# A minibinder for a Vibrionaceae usher protein

A tryptophan, set on a strand just after a glycine, was the landmark of this binding site, with phenylalanines and a tyrosine nearby. The target was a fimbria/pilus outer membrane usher protein from Vibrionaceae, possibly a single domain of it, and the binder had three helices and 84 residues. Every structure and every change in binding described here was computed from modelled interfaces, not measured.

Target sequence: LAHDLNEDPENRKKADLTYRASWAQFRGGLNGTSGNYDYFAEMAGSVSTLDGKIFPANEVYDSFAVVSTSGFDGIPVKYENQIVGVTDEDGYLLVPWATAYYTAKYEIDPLTLPANAAFSTTEQFASIHAGYGYLLEFPIELQIALSMTVVDENHLVLPFGTFGRSETGLVSQIGWDGFTYFEGVDPGSYILFYPQGQSPCKVSIEGLYERESQKIQTLNSQVCLKTEDEAAL

Starting binder: QDERERFMAMFRAFFERAKERNPEYPEELERMFERFEAIFGPDGDDPEDRREDRHEFHMMFFRMWFRFLRVFRRREAEEDEERQ

The predicted pose of the binder on its target:
Amino acid sequence: LAHDLNEDPENRKKADLTYRASWAQFRGGLNGTSGNYDYFAEMAGSVSTLDGKIFPANEVYDSFAVVSTSGFDGIPVKYENQIVGVTDEDGYLLVPWATAYYTAKYEIDPLTLPANAAFSTTEQFASIHAGYGYLLEFPIELQIALSMTVVDENHLVLPFGTFGRSETGLVSQIGWDGFTYFEGVDPGSYILFYPQGQSPCKVSIEGLYERESQKIQTLNSQVCLKTEDEAAL
Amino acid sequence: QDERERFMAMFRAFFERAKERNPEYPEELERMFERFEAIFGPDGDDPEDRREDRHEFHMMFFRMWFRFLRVFRRREAEEDEERQ
């Protein structure tokens, strides 16, 4: 309340009063010109009882958003290019007093995420109507991420551009020096490679990675062993 | 360098098909495509002097590739839901 009262004492076109609780925000105000004022009452937040307390419903309420970072804590969140907080120990951040009726940009800063964290986007746009709560989910998963050099049974690196497919159906290629990288290989026990002019071959990864890792796992050089007919599928 | 062009040609073709299938091409996909070209295009850095530098370049490329796949699949799922 004090912050709002100090910032704009000379604003004569609009008056707002905001009351903020730890789990909800209440707002009310006047808008209009001399003799023709409209007033509004808004409430923002989810009403969840912590120790059974409830604030009166006859007060102001507003729109709000809850940002989820899929259980990852400490992730900075931006609203309209301004940092508004970090996600809590359960991976949530309440963004109170989101402006209703406009599409706003919400962003996360993935810098503190583990190296093997997989996500598709760091920004979302959302429009919130007054009186509604909105959950914005940023899907983030830890992936089993493996890097390795792959050689044939003669210990020669597999050719550049060799197509590879994990048991989980994800595809990649052999790059320079036999180097390759796969994400999302769990649950799975092998990766198939299809060198041109040769039989398909298999790299076993069973037992070679940690399922609870928070990093990209670099394996020792792996030998791709020729396999029969099943790889043709 | 012929290998670099062949390697990139496959990914260029995939990006062009993705753009054709997604009339509302997301800015994230465009930025990721530009990063692919900046790293592995004809004017990209050449890591030829050391094996570690080549692996670092490939690691950057592959991670961007998997992120692109996740963004592309997410966008298609959202469009399918909107059409429902």

In the starting model, the binder's third helix lay across target residues Trp176, Phe179, Tyr181 and Glu183, while its first helix reached Phe160 and its second met Thr121 and Glu123. Throughout, residues numbered above 100 belong to the target and the rest to the binder. Each round added mutations to the running best and was compared with it.

Round 1. With Phe7 to Met, Arg54 to Lys and Arg67 to Met, predicted binding was weaker, and the starting design remained the running best. Phe7 had rested against the target's Phe160 and Gln173, Arg54 had lain on Trp176 and paired with Asp177, and Arg67 had touched Phe119. The variant could not be placed reliably, so its contacts were unknown and no single mutation could be blamed.

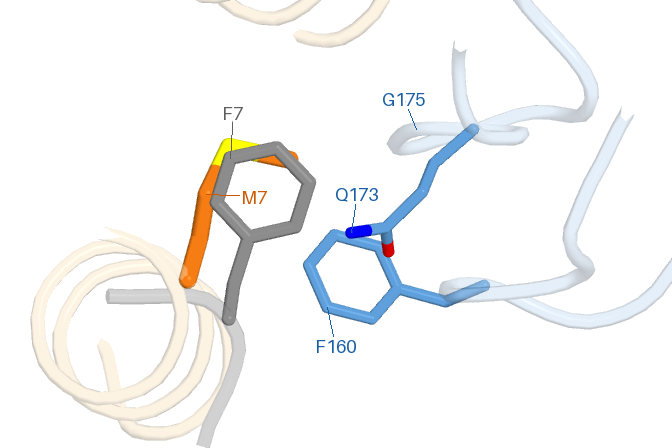
Binder Phe7 to Met, laid onto the earlier pose near Phe160, Gln173 and Gly175, with the old side chain gray, the new one orange and target residues blue. The close-ups each come from a single predicted structure, whose polar contacts are dashed; the description keeps to bonds found in a majority of the models.

Round 2. Arg51 to Val, Phe66 to Gln and Arg70 to Glu were together expected to hurt binding, and were dropped. No dependable pose emerged. Arg51 had only grazed Asp177, but Phe66 had covered Leu170, Ser172, Tyr181, Phe182 and Glu183, a broad patch that a polar amide would probably fill poorly. Reversing the charge at position 70 also threatened to turn a salt bridge with Glu183 into repulsion.

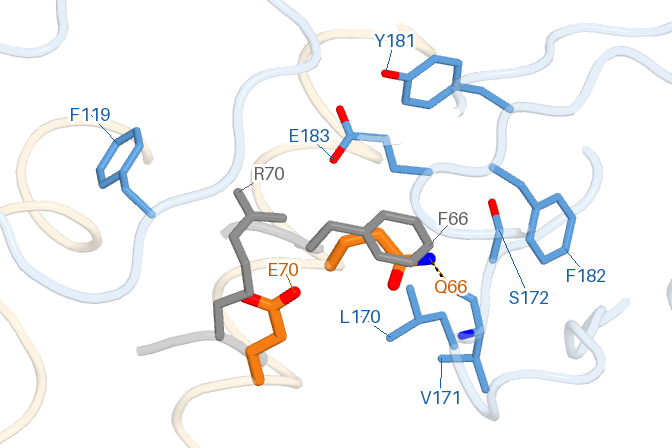
Binder Phe66 to Gln and Arg70 to Glu, with target Leu170, Tyr181 and Glu183.

Round 3. Arg6 to Met, Tyr25 to Phe and His58 to Gln made predicted binding far stronger, and this variant became the running best. Arg6 had lacked a steady partner, whereas Met6 settled on the target's Phe160. Gln58 preserved the histidine's hydrogen bond to the Trp176 backbone and its packing on Trp176 and Phe179. Loop position 25 made no lasting contact either way. Binder Glu3 and Phe57 now reached Trp176 and Phe7 reached Gly175, although the Arg54 salt bridge and Met59's contact with Ile216 disappeared. Better coverage of Phe160 and Trp176 plausibly explained the gain, but no mutation was tested alone.

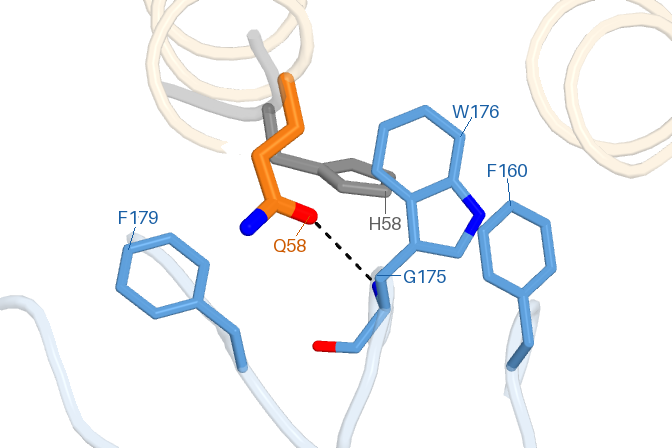
Binder His58 to Gln, with target Phe160, Gly175, Trp176 and Phe179.

Round 4. The combination of Met6 to Leu, Arg54 to Val and Arg70 to Tyr was far inferior by the score and was discarded. Its placement was uncertain. Branched side chains might have fitted Phe160 and Trp176 less well than the long, flexible Met6 and Arg54, and tyrosine had no positive charge to offer Glu183.

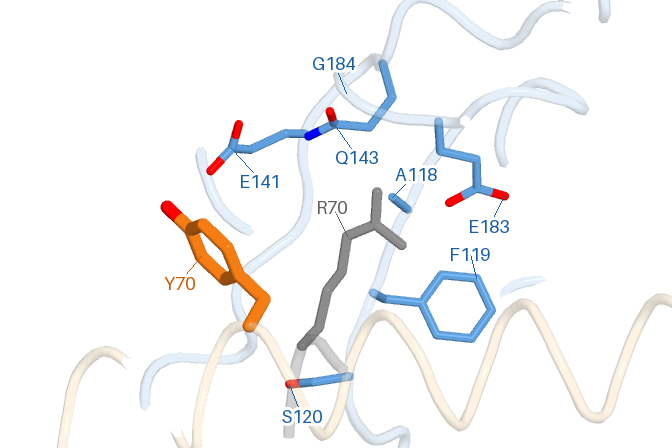
Binder Arg70 to Tyr, laid onto the earlier pose near target Ala118, Ser120 and Glu183.

Round 5. Phe57 to Glu and Arg67 to Ser weakened predicted binding, leaving the running best unchanged. Glu57 gave up the phenylalanine's packing on Trp176, and Ser67 only brushed Phe119, where arginine had skimmed the loop from Phe119 to Thr122. Binder Arg31 gained a salt bridge to Glu123, while Arg74 lost a hydrogen bond to Ser120. The missing aromatic contact was a likely cost, though the mutations were not separated.

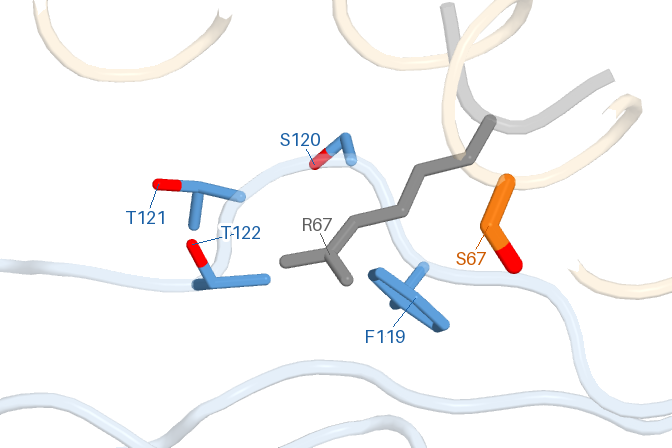
Binder Arg67 to Ser, beside target Phe119, Ser120, Thr121 and Thr122.

Round 6. Met6 to Asn, Gln58 to Leu and Arg70 to Lys were expected to hurt binding greatly, and none was kept. The model found no convincing arrangement. Asparagine offered Phe160 little nonpolar surface, and a leucine side chain could not hydrogen-bond to the Trp176 backbone. Lysine retained the charge opposite Glu183, so this round left open whether it could stand in for arginine.

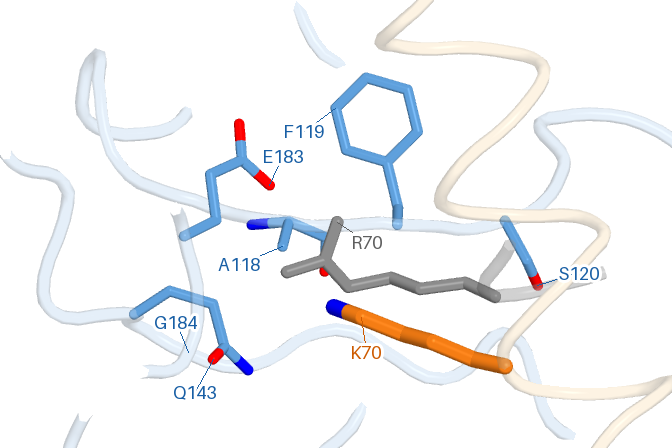
Binder Arg70 to Lys, laid onto the earlier pose near target Ala118, Ser120 and Glu183.

Round 7. After Glu3 to Arg, Phe57 to Val and Arg67 to Pro, predicted binding was much weaker, and the variant was set aside. Its pose was unresolved. Glu3 and Phe57 had both packed on Trp176, with Glu3 also forming a hydrogen bond to it. Proline, which lacks a backbone amide hydrogen, may additionally have distorted the third helix.

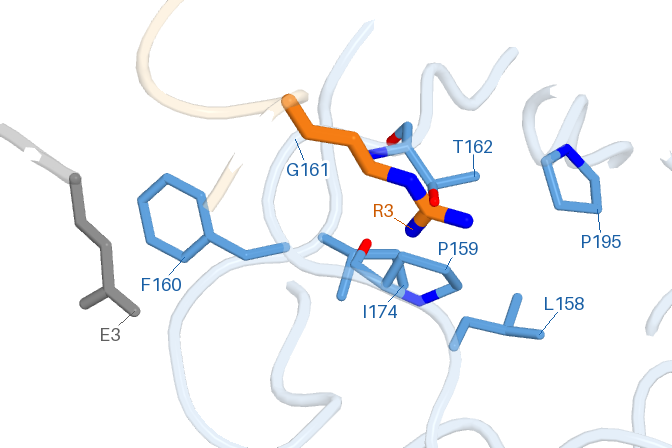
Binder Glu3 to Arg, laid onto the earlier pose near target Pro159, Phe160 and Gly161.

Round 8. Glu3 to Thr, Phe7 to Lys and Phe61 to Asp gave a design far inferior by the score, so the running best stood. No trustworthy complex was obtained. Threonine shortened a partner of Trp176, and lysine put a charge where Phe7 had nestled among Phe160, Gln173, Gly175 and Trp176. Phe61 had scarcely met Gln173, so any harm from aspartate may have arisen within the binder's own fold.

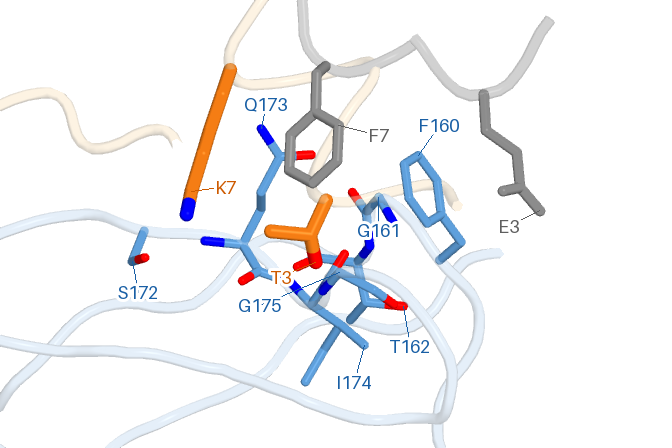
Binder Phe7 to Lys and Glu3 to Thr, laid onto the earlier pose near target Phe160, Gln173 and Gly175.

Round 9. With Phe7 to Tyr, Glu28 to Ile and Gln58 to Glu, predicted binding was weaker, and the mutations were dropped. Tyr7 still lay on Phe160 and Gly175 but no longer on Gln173 or Trp176. Ile28, in the second helix, lost the glutamate's light touch on Ser120 and Thr121. Glu58 kept the contacts of glutamine, including the backbone hydrogen bond, so any penalty for its charge was not visible in them.

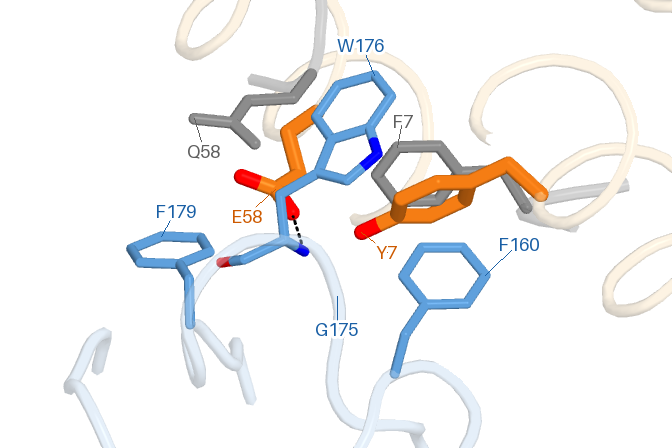
Binder Phe7 to Tyr and Gln58 to Glu, with the old binder laid onto the new pose, near target Phe160, Trp176 and Phe179.

Round 10. Phe62 to Ala, Arg70 to Leu and Val71 to Arg were expected to hurt binding severely and were not retained. The variant had no reliable pose. Alanine removed a ring that had spanned Gln173, Phe179 and Tyr181, probably leaving a gap in the middle of the interface. Leucine could not pair with Glu183, and arginine brought bulk and charge to a small contact with Ser120.

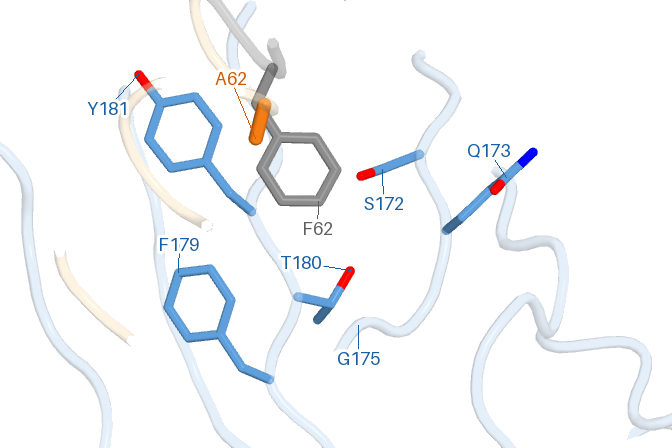
Binder Phe62 to Ala, with target Gln173, Phe179 and Tyr181.

Round 11. Glu28 to Ile with Arg70 to Gln was inferior by the score, and the running best stayed. Ile28 this time found the target's Pro110. Gln70 still packed on Ala118 but left Ser120, and it exchanged the salt bridge to Glu183 for a hydrogen bond. Binder Arg63 also traded its hydrogen bond to the Ala115 backbone for packing. The result was consistent with a preference for positive charge opposite Glu183, though Ile28 could have contributed.

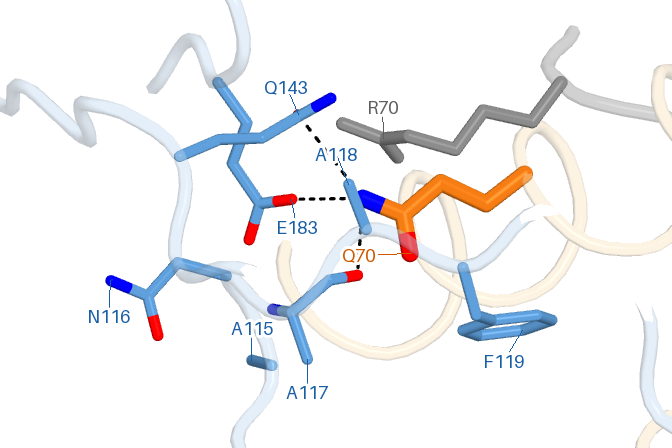
Binder Arg70 to Gln, with target Ala115, Ala118 and Glu183.

Round 12. Phe7 to His, Glu28 to Leu and Pro47 to Val led to weaker predicted binding and were discarded. His7 touched only Gly161, while Leu28 and the loop residue Val47 lost their predecessors' faint contacts. Arg54 regained its salt bridge to Asp177, but Glu3, Met6 and Met10 no longer packed on Trp176, Phe160 and Gln173, respectively. The first helix thus appeared to have loosened, perhaps because histidine was too polar for its place.

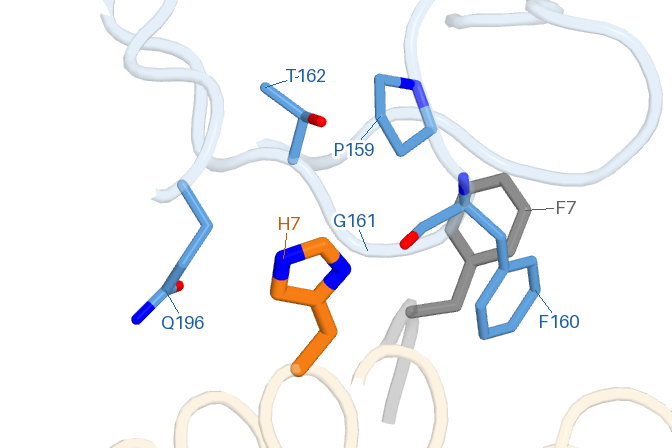
Binder Phe7 to His, with the old binder laid onto the new pose, near target Phe160 and Gly161.

Round 13. Phe7 to Met and Val71 to Trp were together expected to help binding, and both entered the running best. Met7 kept only Phe160 of the phenylalanine's partners, and Trp71 merely grazed Ser120 and Thr121, so their own contacts did not explain the gain. A small shift of the binder might have done so: Arg4 now lay on Trp176, and Pro26 and Glu28 on Thr121, although Met10 left Gln173 and Arg74 lost its bond to Ser120. Met7 had also appeared in round 1, which showed how a group's outcome could mislead about one member.

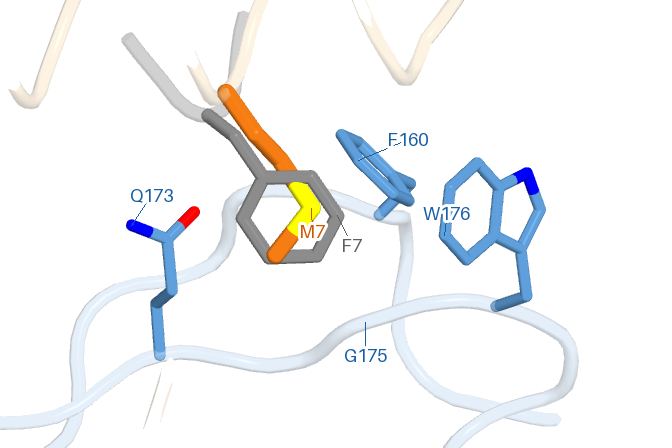
Binder Phe7 to Met, with target Phe160, Gln173, Gly175 and Trp176.

Round 14. Arg54 to Phe, Gln58 to Asn and Trp71 to Phe made predicted binding far weaker, and the round 13 design was retained. The variant could not be positioned with confidence. Asparagine, one methylene shorter than glutamine, may have fallen short of the Trp176 backbone, and a rigid ring at position 54 may have crowded that tryptophan. Trp71 had contributed little direct contact to lose.

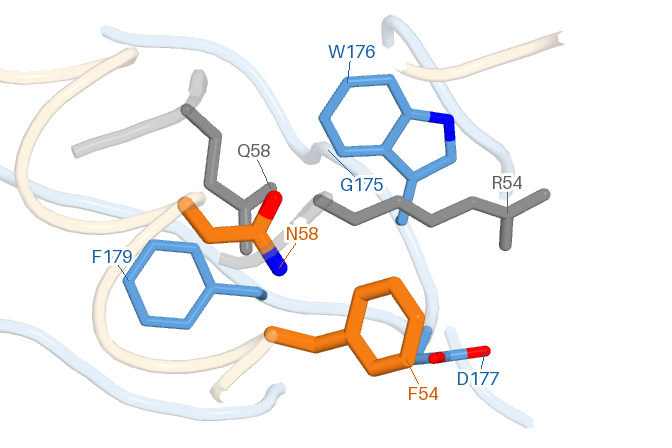
Binder Gln58 to Asn and Arg54 to Phe, with target Trp176, Asp177 and Phe179.

Round 15. With Phe36 to Leu, Arg54 to Lys and Phe62 to Tyr, the design was superior by the score and became the running best. Tyr62 kept a ring against Phe179, Thr180 and Tyr181 and added hydrogen bonds to the backbone of Gln173, Gly175 and Phe179. Lys54 lay on Trp176 as arginine had, and position 36 remained without a steady target contact. Hydrogen bonds also formed from Glu3 to Trp176 and from the Met7 backbone to Gln173. The tyrosine hydroxyl, well suited to backbone polar groups, was the likeliest source of the gain, though it was not isolated.

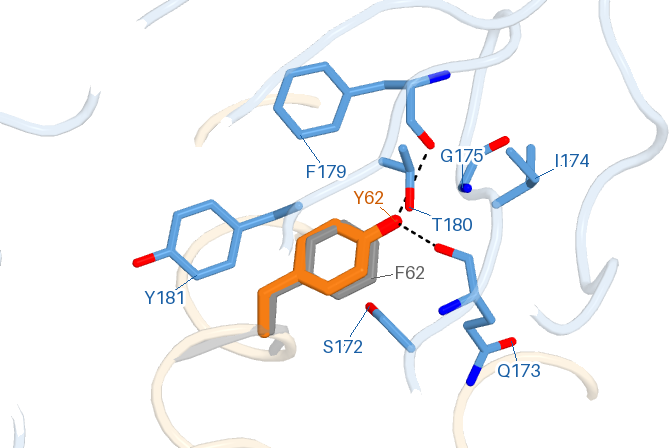
Binder Phe62 to Tyr, with target Gln173, Gly175, Phe179 and Tyr181.

The round 15 design was the best overall, with a confidently modelled interface and far stronger predicted binding than the start. It carried Met6, Met7, Phe25, Leu36, Lys54, Gln58, Tyr62 and Trp71.

Final binder: QDEREMMMAMFRAFFERAKERNPEFPEELERMFERLEAIFGPDGDDPEDRREDKHEFQMMFYRMWFRFLRWFRRREAEEDEERQ

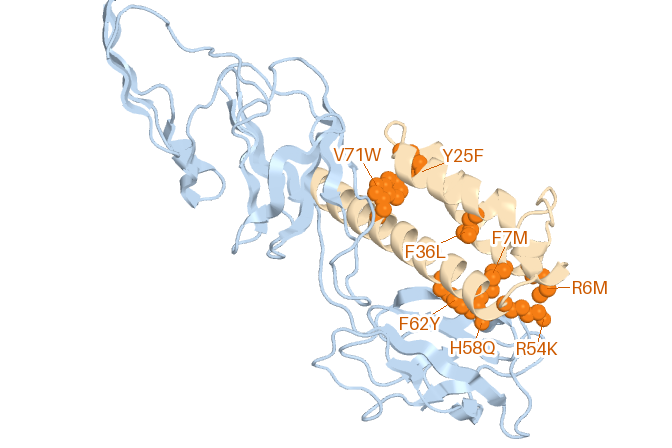
The whole final complex, with the target pale blue, the binder pale orange and side chains that differ from the start as orange spheres.

For this target, the predictions favored a helix that combined aromatic packing with hydrogen bonds to the strands' backbone. Binder Tyr62 did both, Phe66 covered the patch around Leu170 and Tyr181, Gln58 reached the Trp176 backbone, and Arg70 paired with Glu183. Around them, the preferred design placed flexible, nonpolar Met6 and Met7 on Phe160, Glu3 and a long basic side chain at position 54 on Trp176, and Glu28 beside Thr121.

The predictions disfavored variants with polar or charged residues at positions 6 and 7, loss of the rings at 57, 62 or 66, branched nonpolar residues at 28, or proline in the third helix. Every variant that replaced Gln58 or Arg70 also fared worse. Because mutations always came in groups, these preferences remained inferences about individual positions.